The target is an SMI1/KNR4 family protein from Paenibacillus.

Target sequence: MLNISEIRQLFKLNGLSFTHGLTNEEFKQIEKTYDLRFPPDLREMLSHMLPIGHGFPIWRDLSQRGIASMRQYLNMPLEGILFDVQYNQFWYPAWGERPEDNKAALEMARQQYAKVPPLVPLYNHRYMPTEPYEVGNPVLSVYQTDVIVYGANLEDYLQIEFNRKPYEDMDFASVKPIEFWLDLDRTI

Starting minibinder: MTKEELIKIHKRNLEQIAIEMFSEIKDLEVGSPEDMKEIENIIDDKADMMKDTLLNFKLKLRELAR

The two are predicted to dock like this:
Amino acid sequence: MLNISEIRQLFKLNGLSFTHGLTNEEFKQIEKTYDLRFPPDLREMLSHMLPIGHGFPIWRDLSQRGIASMRQYLNMPLEGILFDVQYNQFWYPAWGERPEDNKAALEMARQQYAKVPPLVPLYNHRYMPTEPYEVGNPVLSVYQTDVIVYGANLEDYLQIEFNRKPYEDMDFASVKPIEFWLDLDRTI
Amino acid sequence: MTKEELIKIHKRNLEQIAIEMFSEIKDLEVGSPEDMKEIENIIDDKADMMKDTLLNFKLKLRELAR
């Protein structure tokens, strides 16, 4: 269960801004527009407060420009994976044998990525997987195939990111195994 | 995975982050308050990415030390 007043206080102490939460109609429009599904705890937070300012997703801006910006943001993890496929010999073992032709390898990686648990951005390069559809998924720092758990869950992440507790105090034992994203080390 | 392989991977990642940072700043104007704010944001964002890369490097080295 999220403590919204504690999260608001944490934001204020760190000079971060937020505005009124997303409405049910806004969630409906956003999820339809981007073909995504907010994890339940993230949805709960965003229904009470919408973070704004540098680094935060501009969920409420459904103008043509806002949608283009958000589609680029949502696509960043795939682009990072494809960069490592092309330039850094990355290949996920469960995808089977890597095609010899680099263009074919990129095409196959795109097709296989469609089966990977989708990520929803939280802040900068921090993302939350949407599968399984339940509370308590980890928050991940994602750059190319360099993926780090940055919080065992949403509240744990917020406390770590905004200096309420050190990274070493993360609830490591409760981190759910997330297919692909927490499995990338086996490929290098 | 060997120490040498971990060094290679994380060095490469840090170098790429730096290249991206300088490329993004290249055409912004220091004399413009709006551009200067963007420059500072870029530097802060890339510094945070480098911090994460170094954290992961440290964690992987700890795994090897066992």

None of these binders was made or assayed, so all structures and binding effects are predictions.

The first step, D52F, replaced an aspartate in the binder's second helix that hydrogen-bonded to target H125 and S141 and formed a salt bridge with R126. Predicted binding hardly changed, and the replacement was not kept. The phenylalanine lay against target R126, S141 and Y150, so new packing may have offset the lost polar bonds.

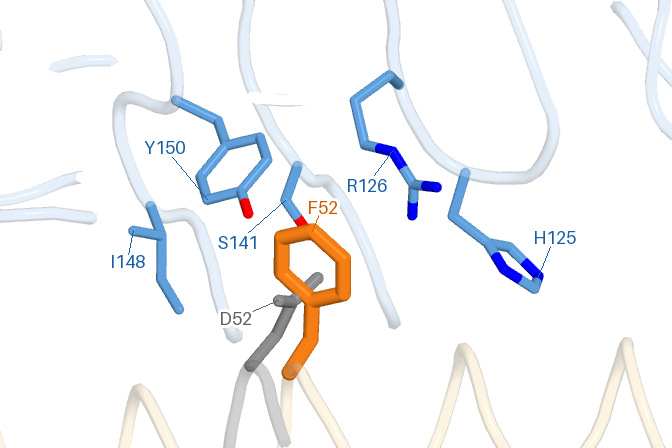
D52F beside target H125, R126, S141 and Y150, with the old side chain gray, the new one orange and target residues blue. In every panel, a dashed line is a polar contact in that particular model; the text counts only contacts that most of the models share.

N41E, earlier in the same helix, altered a residue resting on target H54. The calculation was indifferent, and N41 stayed. Glutamate met the same histidine and apparently added nothing with its charge.

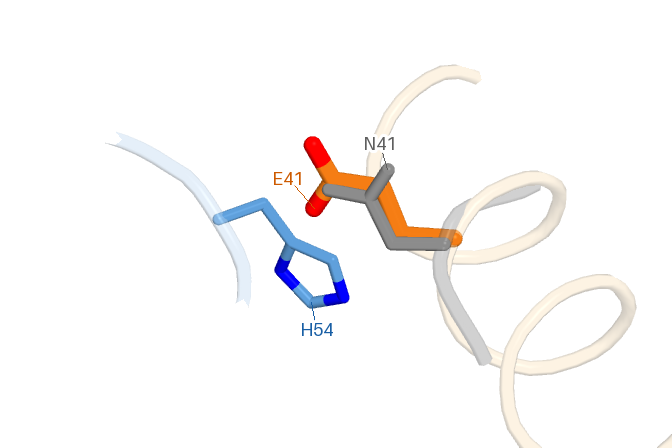
N41E next to target H54.

D48E lengthened a second-helix aspartate that touched target H125 and paired with R126, but also sat near the acidic E161. This variant was predicted to bind about as well and was set aside. Glutamate kept all three neighbors, presumably preserving both attraction and repulsion.

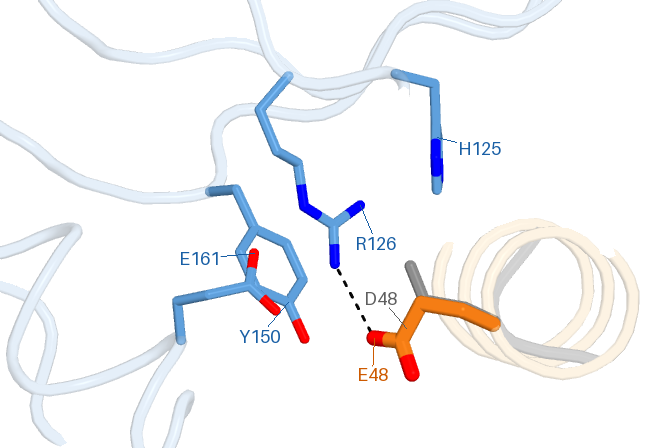
D48E with target H125, R126 and E161.

D48M took the charge off that same position between target R126 and E161. The calculation favored it, and it became the parent sequence for subsequent steps. Methionine spread along target Y123, N124, H125 and R126. Broader packing and relief from E161 probably outweighed the lost salt bridge.

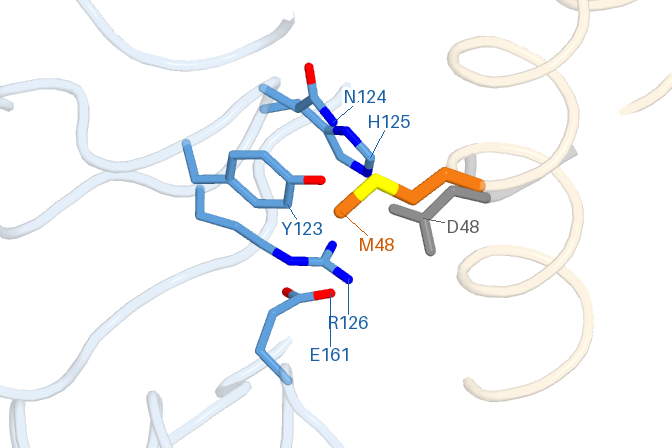
D48M with target Y123, N124, H125, R126 and E161.

The next step combined M48I, at that methionine, with D52Q, at the aspartate bonded to target H125, S141 and R126. The pair was strongly disfavored by the calculation and dropped. No reliable binding arrangement emerged, so the effects of branching at 48 and losing the charge at 52 could not be separated.

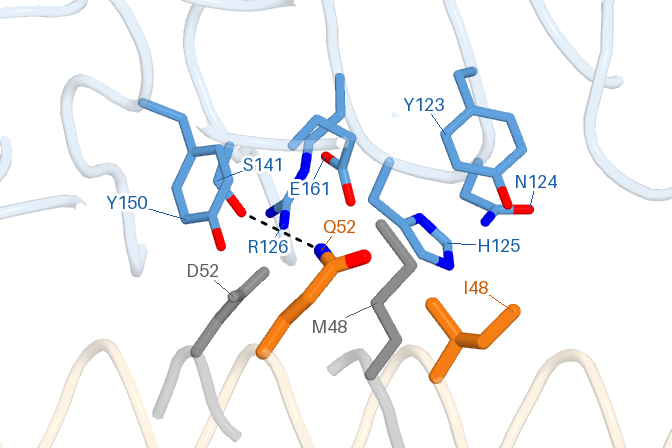
M48I and D52Q near target Y123, H125, R126 and S141.

Q16H and M49P changed a first-helix glutamine lying on target F83 and a second-helix methionine against target H125 and Y143. Together they were predicted to diminish binding greatly, and neither was retained. Both new residues kept the same partners, so the contacts gave no explanation. Proline's disruption of helices made it a suspect, though histidine may have contributed.

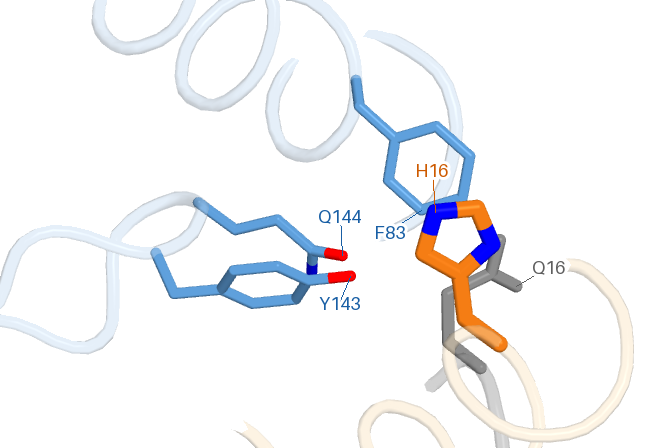
Q16H near target F83, Y143 and Q144.

N13F replaced a first-helix asparagine that only grazed target Y143, Q144 and D146. The variant was predicted to bind more tightly, and F13 joined M48 in the parent sequence. The ring settled against Y143 and D146, probably filling underused space. Binder R12 also gained a salt bridge to target D84 and a hydrogen bond to Q144, while binder T53 bonded to target D146.

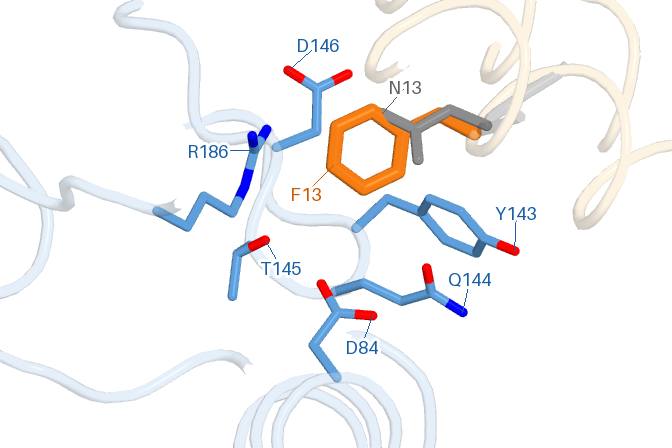
N13F with target Y143, Q144 and D146.

I9K put a charge on the first helix where isoleucine had touched target I188. Computed binding stayed about level, so the parent sequence stood. Lysine still leaned on I188, suggesting that its aliphatic stem could serve in place of isoleucine.

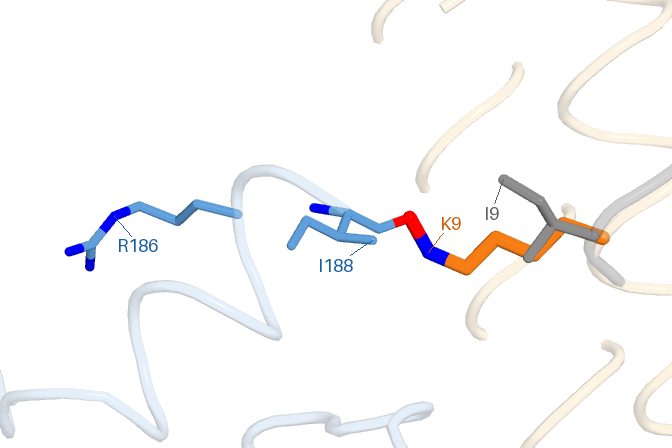
I9K beside target R186 and I188.

R12V shortened the first-helix arginine that paired with target D84, bonded to Q144 and lay against N88. It was predicted to bind more weakly and was discarded. Valine scarcely reached N88, and losing arginine's polar links was the likely cost.

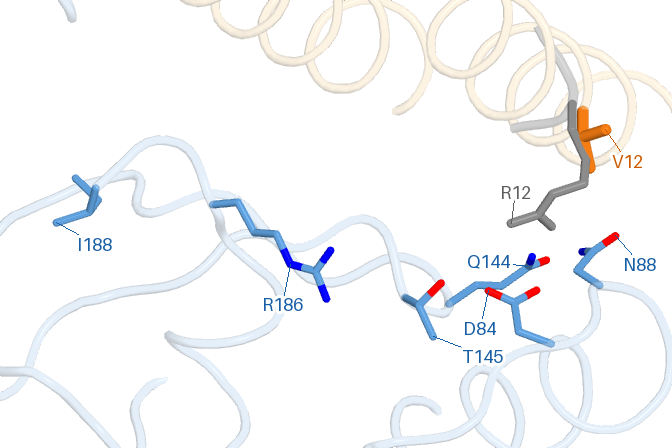
R12V with target D84, N88 and Q144.

Q16M exchanged the glutamine on target F83 for a nonpolar side chain of similar length. The calculation disfavored this replacement. Methionine still met F83, but binder R12 traded its hydrogen bond to target Q144 for one to N88. Glutamine, which was retained, may have helped organize that polar neighborhood.

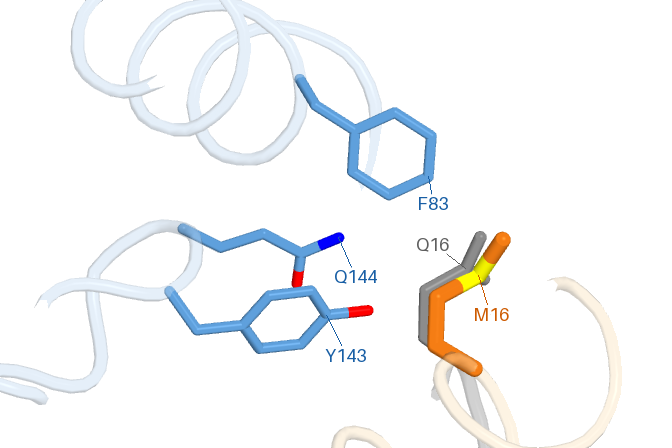
Q16M beside target F83, Y143 and Q144.

Q16V offered target F83 a short, branched residue instead. Predicted binding was much diminished, and Q16 again stayed. The F83 contact survived, but binder R12 switched partners as before, and binder F13 and E20 lost their packing against target Y143. Valine, a poorer helix former, may have shifted how the first helix sat.

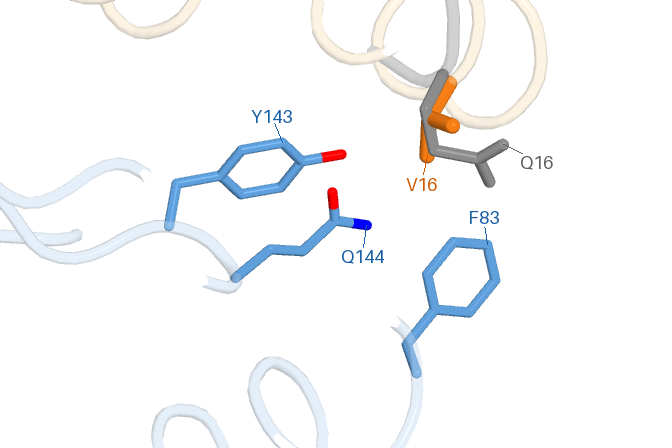
Q16V with target F83, Y143 and Q144.

K8V and D52L came together, replacing a first-helix lysine with no consistent target partner and the aspartate that engaged target H125, S141 and R126. The calculation strongly disfavored the combination, which was abandoned. The binder could not be placed with confidence. Losing the aspartate's bonds was a plausible cause, but D52F had been tolerated earlier, and K8V was never examined alone.

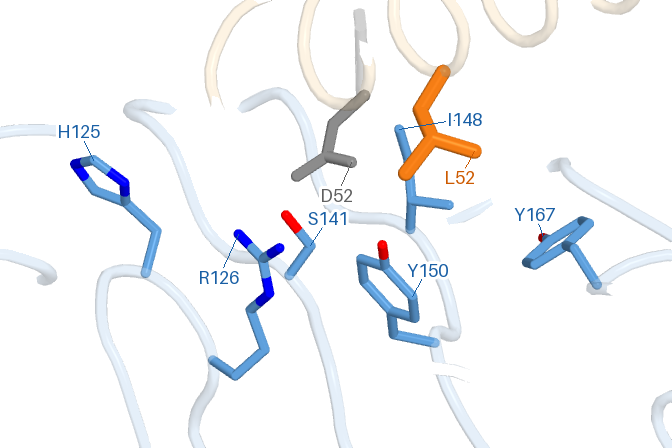
D52L near target H125, R126, S141 and Y150.

T53Y enlarged the second-helix threonine that hydrogen-bonded to target D146. This variant was predicted to bind far more weakly and went no further. Tyrosine pressed against target Y143 and D146 without that bond, binder F13 lost Y143, and binder R12 lost target D84 and Q144. The rigid ring seemed to compete for space that F13 already used.

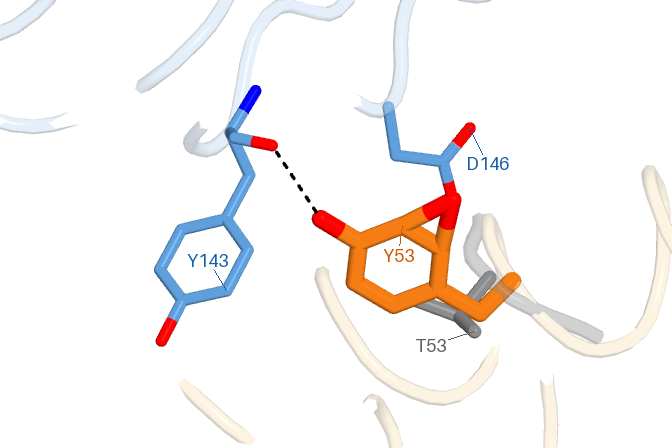
T53Y beside target Y143 and D146.

D52N kept the shape but removed the charge of the aspartate facing target H125, R126 and S141. It was predicted to diminish binding sharply, so D52 remained. Asparagine hydrogen-bonded to R126 and S141, but the salt bridge and H125 bond disappeared, as did the same first-helix contacts lost with T53Y. The charge probably mattered here. Phenylalanine may have compensated through packing, although it was tried in an earlier parent sequence that still had D48 to pair with target R126.

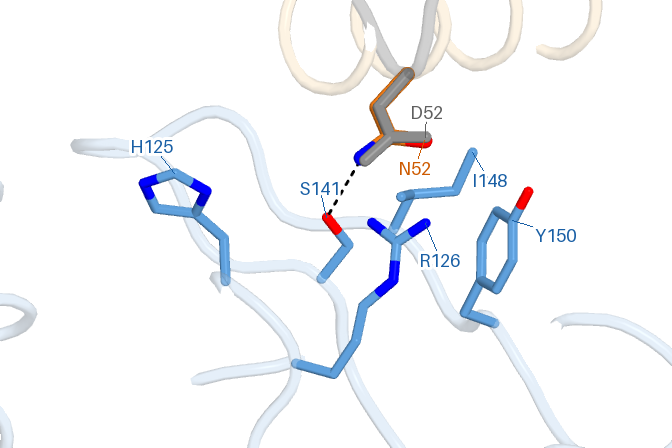
D52N with target H125, R126 and S141.

L59P replaced a leucine late in the second helix that rested on target Y167. It was heavily disfavored by the calculation and rejected. There was no dependable model of the complex, but proline likely distorted the helix while removing a hydrophobic contact.

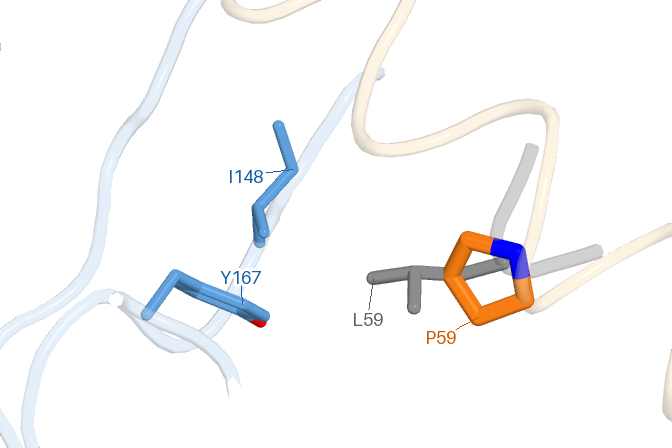
L59P, laid onto the pose of the parent sequence, near target I148 and Y167.

F13L exchanged the ring against target Y143 and D146 for an aliphatic side chain. The calculation had no clear preference, and F13 was kept. Leucine touched both residues, although the hydrogen bonds from binder R12 to target Q144 and from binder T53 to target D146 were lost. Hydrophobic bulk appeared to matter more than aromaticity.

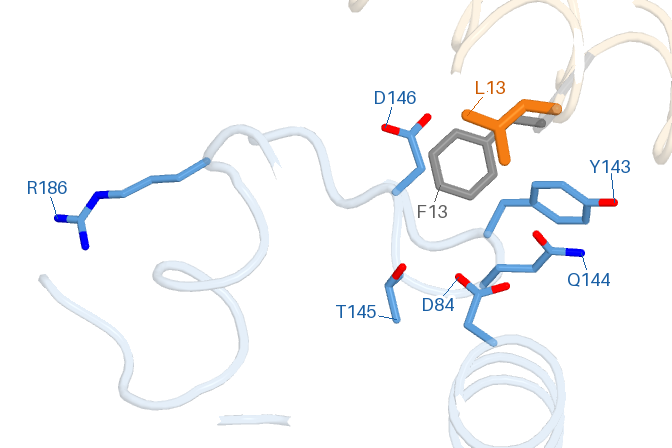
F13L with target Y143, Q144 and D146.

N56F changed a second-helix asparagine that bonded to target D146 and touched I148. The variant was predicted to bind much more weakly and was not carried forward. No trustworthy pose was found. The ring could not have made the same hydrogen bond and may have been too large for the site.

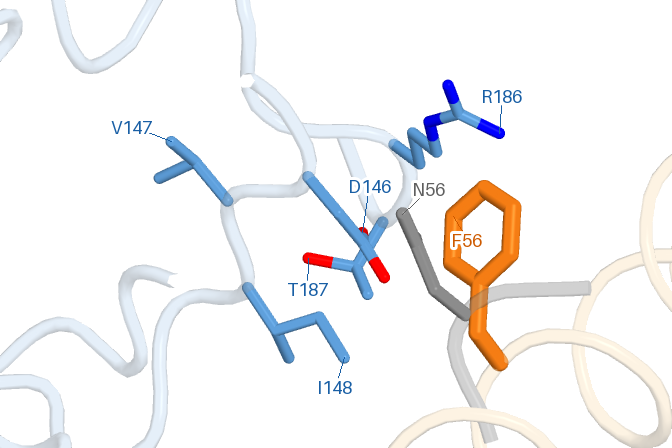
N56F near target D146, V147 and I148.

I9R and T53R placed arginines where isoleucine had touched target I188 and threonine had bonded to target D146. The pair was predicted to boost binding, and both were kept. R9 hydrogen-bonded to target T145, including its backbone. R53 formed a salt bridge with target D146, bonded to S141 and lay against Y143. Unlike tyrosine, the flexible, positive arginine seemed to complement D146 without displacing binder F13. Neither replacement was tried alone, so the gain could be assigned only to the pair.

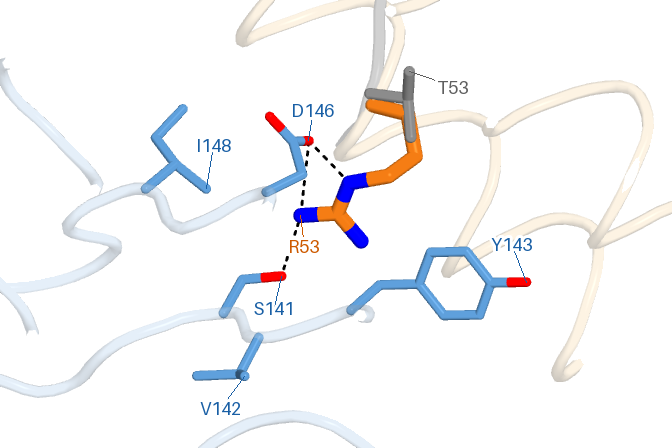
T53R with target S141, Y143 and D146.

The best design thus carried I9R, N13F, D48M and T53R. It was strongly favored by the calculation over the starting minibinder, and its interface was modelled with confidence.

Final sequence: MTKEELIKRHKRFLEQIAIEMFSEIKDLEVGSPEDMKEIENIIDDKAMMMKDRLLNFKLKLRELAR

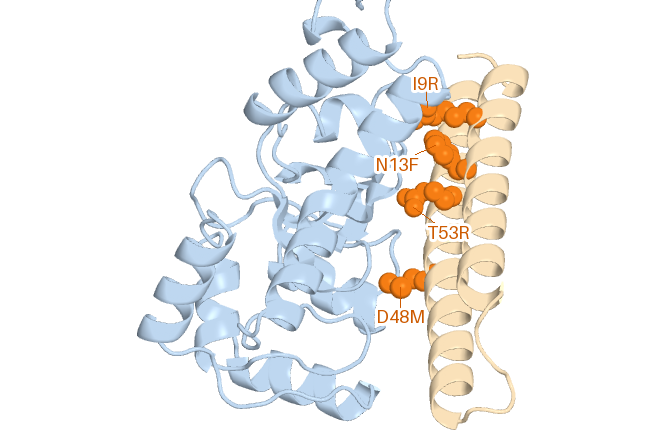
The final complex, with the target pale blue, the binder pale orange and side chains that differ from the start as orange spheres.

Overall, the predictions favored a binder that engaged target Y143 and D146 from both helices. On the binder, that meant a sizable hydrophobic residue at 13, either phenylalanine or leucine, asparagine at 56, and arginines together at 9 and 53 to reach target T145 and D146. Along the target's Y123 to R126 stretch, they preferred methionine to an acid at binder position 48, but aspartate to its amide at 52. They also supported keeping binder R12 for target D84 and Q144, Q16 for target F83, and L59 for target Y167. Binder I17, E20 and M49 completed the packing around target Y143, although none was varied alone.

The calculations argued against prolines in the second helix, aromatic rings at 53 or 56, valine at 12, and methionine or valine at 16. The replacements they favored added contacts while largely preserving those of their neighbors.